Side-chain swaps in a minibinder against a Polaribacter PrcB C-terminal domain-containing protein

Target sequence, possibly one domain of the protein: MKRIILLLNIIILTNCTNSESENEPEKFPFLIQFVEIGKGNLTGSGFENILETKTIIKNIEDWNSLVSQMNSIENVSNGFATNEINFDTHYIIATILELKSSGWEVEITEITENSDNLVITTKEIDFSTLNYSQPFHIVLIPKTEKEIIFE

Starting binder, 71 residues: QEEEDEEEDLELLKAMFKMFRAAMKEEMERLSSGGGSEEDKRRLKKRYLEMMRFFVEALRALRRRRRRRRQ

Backbone model:
């Protein structure tokens, strides 16, 4: 019985891929839907050797390299929402802040598509805790050839 | 010569950091499972933060030294 429910969910997901036709030009600006891969903090006090990073990742080699660095002190990728990235259809936006002397959060709040770029809007929150941390937020976006601007 | 010394210092500092981090995690687990007092846990957290500050400052000092020599 529980396996039947699981199979029905799979069928529903595959049917949802049949979207409406997109024959009309998009009007700019508009918001892009993105999917969270991971949000958290590096706890290695800078020993992961990752400087402040705001970038787009377009291939598996660069993604694996970043993940290897992030995991070099403590495994953080175990908490990532997906184990599968299709770089034929999607890219990754990664925001990793500089080392903080307290607990912080960084959140990608909006991704706005303009005619000639994408704008990544973030929010940073200081929780004023007694710790060192390097906050990150990593999301999945549809593949794009437009310039990426971080605000 | 100096470049090799700086790399050796960084690797030593990283190894010390990993050892300290592991020891502090083990001690916190002992206090949690052994019914350690809240005061004992608070003191351990304070000591942990002080040592983390030491490692952060040491790492930054090593990185500043390397940058000056590359100039």

The site is mostly loops. It comprises the target's T43, G44, S45, G46, F47 and N49, a patch at S72 (in a helix), I73 and E74, and a group made of L99, L130, N131 and Y132. The binder meets it with two helices. All structures and binding effects here are computed, not measured. Each variant is compared with the parent, the best design so far, and every swap is in the binder.

Problem. Compare the variant carrying L13Y and L59R with the parent: which is predicted to bind more tightly?

Solution. The parent, by far. L13 in helix 1 and L59 in helix 2 both rest against the target's F47, and L59 also touches G46. The variant cannot be placed reliably. Bulk and charge may disturb the greasy pocket around F47, but either swap could be responsible.

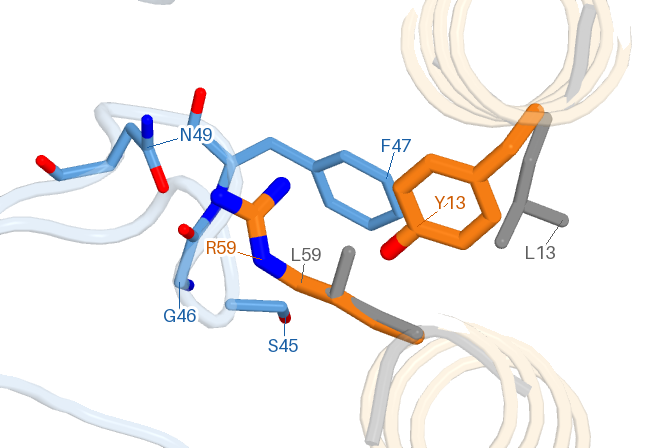
L13Y and L59R overlaid on the parent's pose near target G46 and F47, with old side chains gray, new ones orange and target residues blue. Throughout, dashed lines are the polar contacts of just the one model drawn; the text counts only contacts that most of the models share.

Problem. Judge the K14E variant: does predicted binding drop?

Solution. Yes, sharply. K14 in helix 1 lies against the target's F47 and I73, and with glutamate the binding mode becomes uncertain. Lysine's long hydrocarbon stem can cover such nonpolar groups, whereas glutamate probably brings a negative charge too close to them.

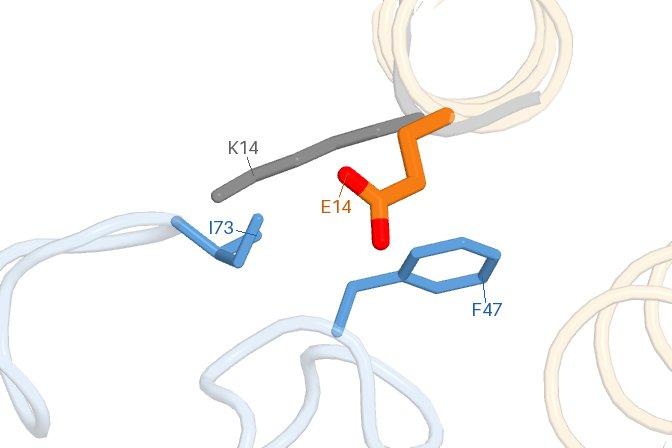
K14E overlaid on the parent's pose beside target F47 and I73.

Problem. Is the L59Y version expected to be a better binder than the parent?

Solution. No, a much poorer one. Leucine sits against the target's G46 and F47, while tyrosine yields no dependable complex. This position seems to suit a compact nonpolar side chain better than a large ring with a hydroxyl.

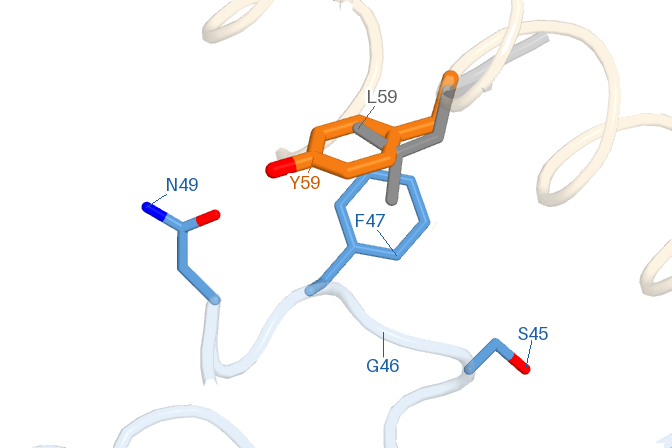
L59Y overlaid on the parent's pose near target S45, G46, F47 and N49.

Problem. Which does the model favor, the R63V variant or the parent?

Solution. The parent, by a wide margin. R63 in helix 2 hydrogen-bonds to the target's N49 and the backbone of G46. Valine is short and its side chain cannot form such bonds, which likely explains why the variant finds no convincing position.

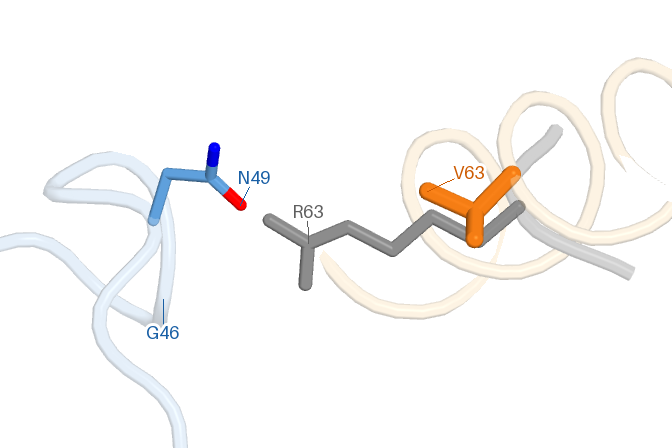
R63V with target G46 and N49.

Problem. Does modelled binding fall with R21F?

Solution. Yes, it falls. R21 in helix 1 hydrogen-bonds to the target's T43, including its backbone, forms a salt bridge with E74, and leans on T43, I73 and E74. Phenylalanine leaves the placement in doubt, presumably because a ring can replace the packing but none of the polar bonds.

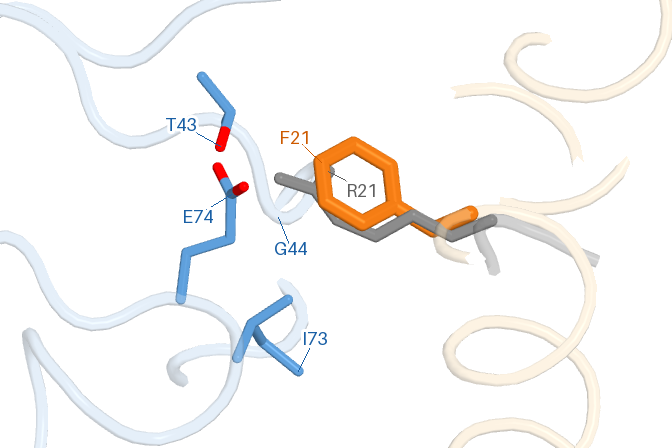
R21F with target T43, G44, I73 and E74.

Problem. Do M52Y and R63Q together make a better predicted binder?

Solution. No, a far poorer one. In the parent, M52 in helix 2 touches the target's Y132, and R63 bonds to G46 and N49. No trustworthy arrangement emerges for the variant. Tyrosine may crowd Y132, or glutamine may fall short of arginine's partners; this pair cannot separate the two.

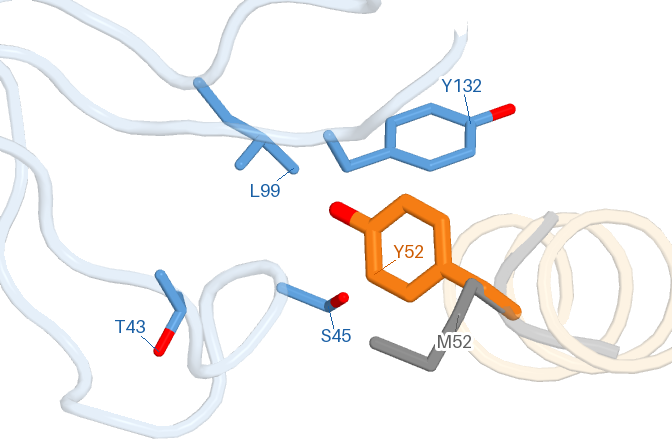
M52Y overlaid on the parent's pose near target T43, S45, L99 and Y132.

Problem. Set the variant with K18I and L49M against the parent: which has the tighter computed binding?

Solution. The variant, which becomes the parent with both swaps. I18 in helix 1 keeps lysine's contact with the target's I73, now as a fully nonpolar partner. In helix 2, L49 touches only L130, whereas the longer, flexible M49 also reaches N131 and Y132. Both changes are plausible contributors, and neither is tested alone.

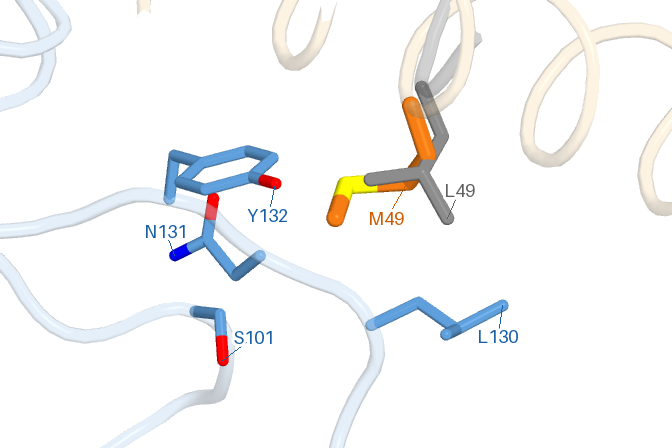
L49M with target S101, L130, N131 and Y132.

Problem. Judge the R21K variant: does predicted binding drop?

Solution. No, it holds steady, and the parent stays. Lysine preserves the hydrogen bonds to the target's T43 and the salt bridge with E74. Arginine's packing disappears, as does a salt bridge from the binder's K25 to E74. Positive charge and hydrogen bonding thus appear to be what matters most at position 21.

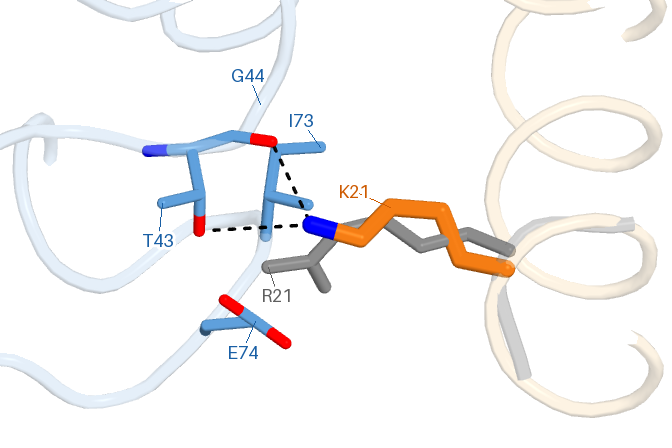
R21K with target T43, G44, I73 and E74.

Problem. Is a version with K14E and R21L expected to outdo the parent?

Solution. No, it fares far worse. K14's contacts with the target's F47 and I73 and R21's bonds to T43 and E74 give way to an unresolved interface. K14E is already very damaging alone, so this says little about leucine, although it cannot supply arginine's polar bonds.

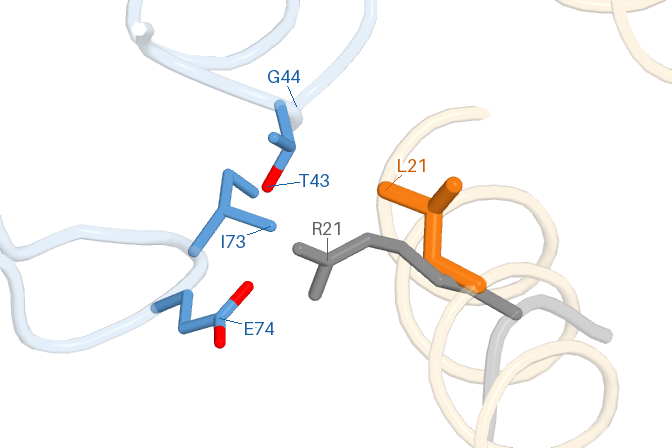
R21L overlaid on the parent's pose near target T43, G44, I73 and E74.

Problem. Which is predicted to hold the target more tightly, the R21E variant or the parent?

Solution. The parent, and the gap is large. The variant has no reliable placement. Where arginine pairs with the target's E74 and donates hydrogen bonds to T43, glutamate would repel the first and cannot donate to the second. That fits lysine being tolerated and phenylalanine being costly.

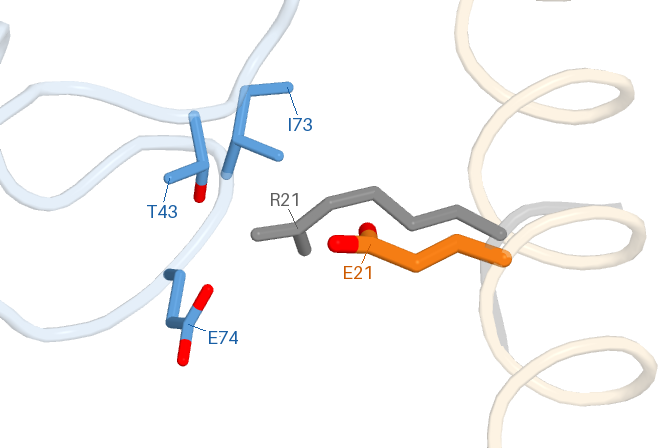
R21E overlaid on the parent's pose near target T43, I73 and E74.

Problem. Does R63Y lower computed binding?

Solution. Yes, it does. Tyrosine retains a hydrogen bond to the target's N49 but loses the one to the G46 backbone. The setback is milder than valine's against the earlier parent, which suggests that keeping part of arginine's bonding preserves part of its value.

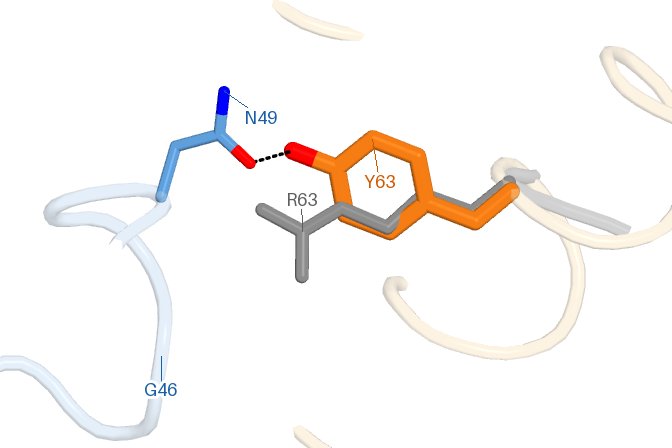
R63Y with target G46 and N49.

Problem. Do K14R and I18Q together improve predicted binding?

Solution. No, they weaken it. R14 keeps the contacts with the target's F47 and I73 and adds a hydrogen bond to the F47 backbone, while Q18 still touches I73. The contacts alone do not explain the loss. Polar glutamine may suit I73 less well than isoleucine does, but arginine could also be the cause.

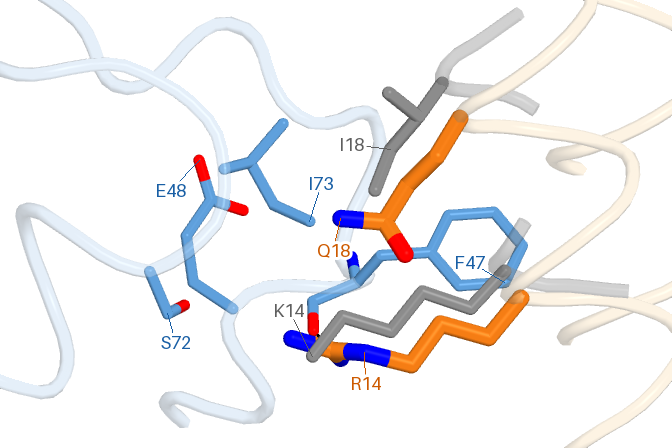
K14R and I18Q with target F47, E48, S72 and I73.

Problem. Compare the F17Y variant with the parent: which is modelled as the tighter binder?

Solution. The variant, and it becomes the parent. F17 in helix 1 lies over the target's G44, S45 and F47. Tyrosine keeps those contacts, also touches I73, and hydrogen-bonds to S45 and the backbones of T43 and G44. The added hydroxyl probably satisfies exposed polar groups in the loop while the ring stays seated. The binder's R21 stops packing against E74 but keeps its salt bridge.

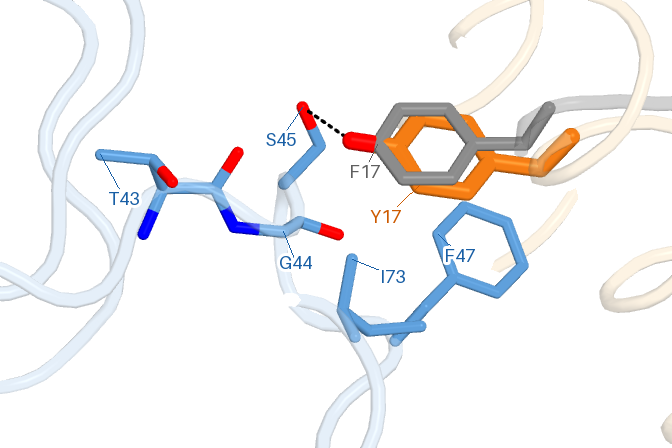
F17Y with target T43, G44, S45, F47 and I73.

Problem. Judge the variant with K25R and R53K: does expected binding drop?

Solution. No, it stays level, and neither swap is kept. Position 25 in helix 1 forms a salt bridge with the target's E74 with either residue, and position 53 in helix 2 still rests on Y132. Exchanging long, positive side chains seems to preserve both roles.

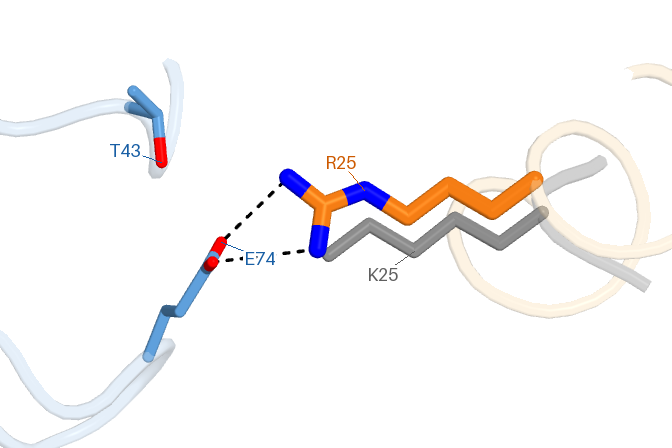
K25R with target T43 and E74.

Problem. Is the M52A version predicted to be a better binder than the parent?

Solution. Yes, and it takes over as parent. Alanine touches the target's Y132 just as methionine does, so the contacts do not reveal why. Perhaps a small side chain lets helix 2 settle more comfortably against the ring. That is compatible with the poor showing of M52Y, though R63Q clouds that comparison.

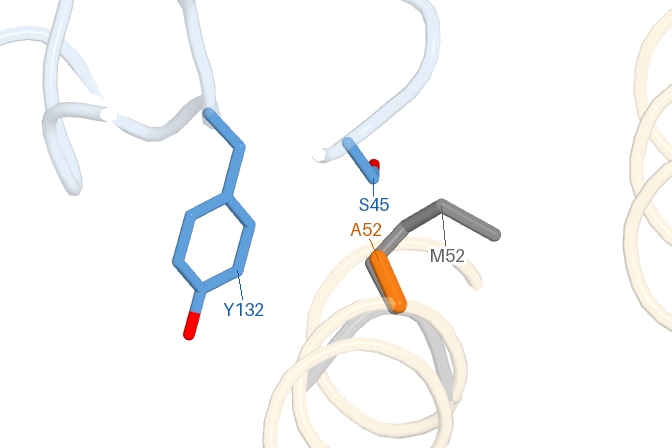
M52A with target S45 and Y132.

Problem. Which does the model prefer, the Y17R variant or the parent?

Solution. The parent, very strongly. Y17 covers the target's G44, S45 and F47 and hydrogen-bonds along T43 to S45, whereas arginine gives no credible bound arrangement. Arginine can donate hydrogen bonds too, so the likely trouble is losing the aromatic ring and putting a charge in its place.

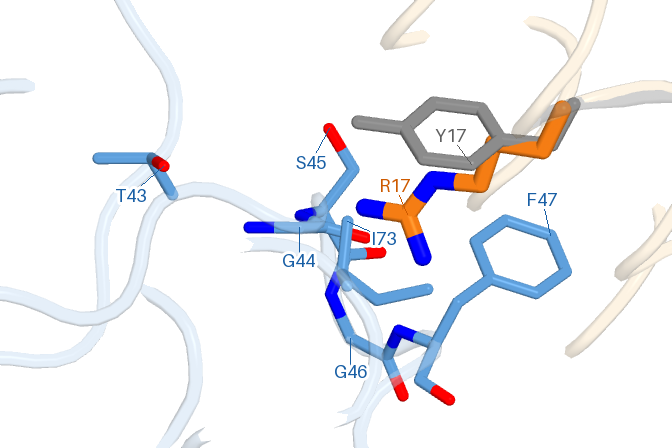
Y17R overlaid on the parent's pose near target T43 to F47 and I73.

Problem. Does R53K on its own reduce predicted binding?

Solution. No, the two designs are on par, and the parent stays. Lysine lies against the target's Y132 as arginine does, consistent with the earlier pairing with K25R. Either long stem appears adequate beside this ring.

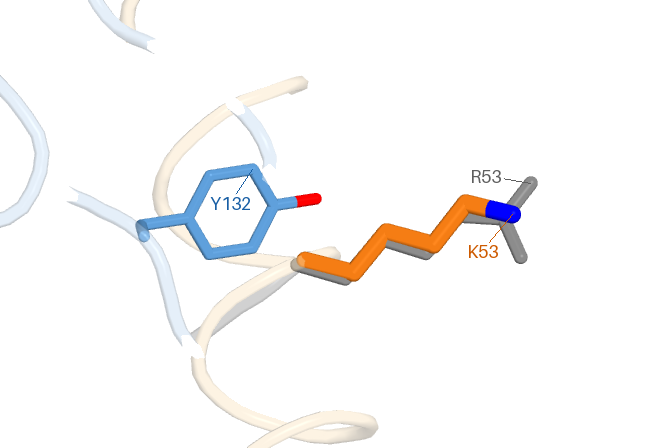
R53K with target Y132.

The best design overall carries F17Y, K18I, L49M and M52A. It is predicted to bind far better than the start, and its interface is modelled with confidence.

Final sequence: QEEEDEEEDLELLKAMYIMFRAAMKEEMERLSSGGGSEEDKRRLKKRYMEMARFFVEALRALRRRRRRRRQ

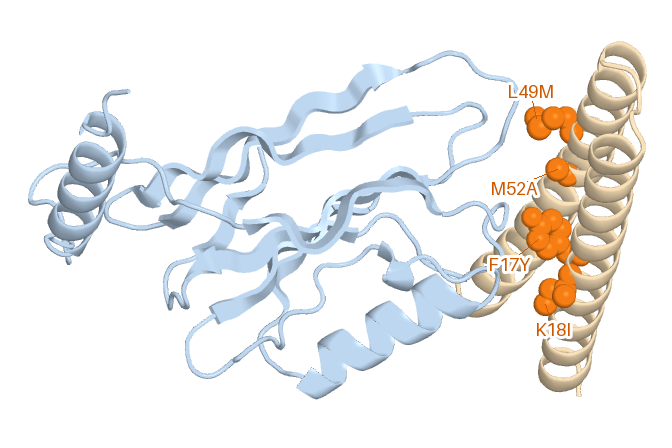
The final complex, with the target pale blue, the binder pale orange and side chains that differ from the start as orange spheres.

The predictions favor a binder that surrounds the target's F47 with largely nonpolar surface, supplied by L13, the stem of K14, Y17, F55 and L59. Position 17 does best with tyrosine, which both covers the loop and bonds to T43, G44 and S45. On either side, long positive residues provide polar anchors: arginine or lysine at 21 for the target's T43 and E74, and arginine at 63 for G46 and N49.

Toward the target's L130 to Y132, the models favor a small residue at 52 and accept arginine or lysine at 53. Methionine at 49 and isoleucine at 18, facing I73, are supported as a pair. The binder's V56 and K45 also touch the target but remain untested, as does F55.

The predictions argue against glutamate at 14 or 21, phenylalanine at 21, arginine at 17, tyrosine at 59, and replacements at 63 that give up its hydrogen bonds.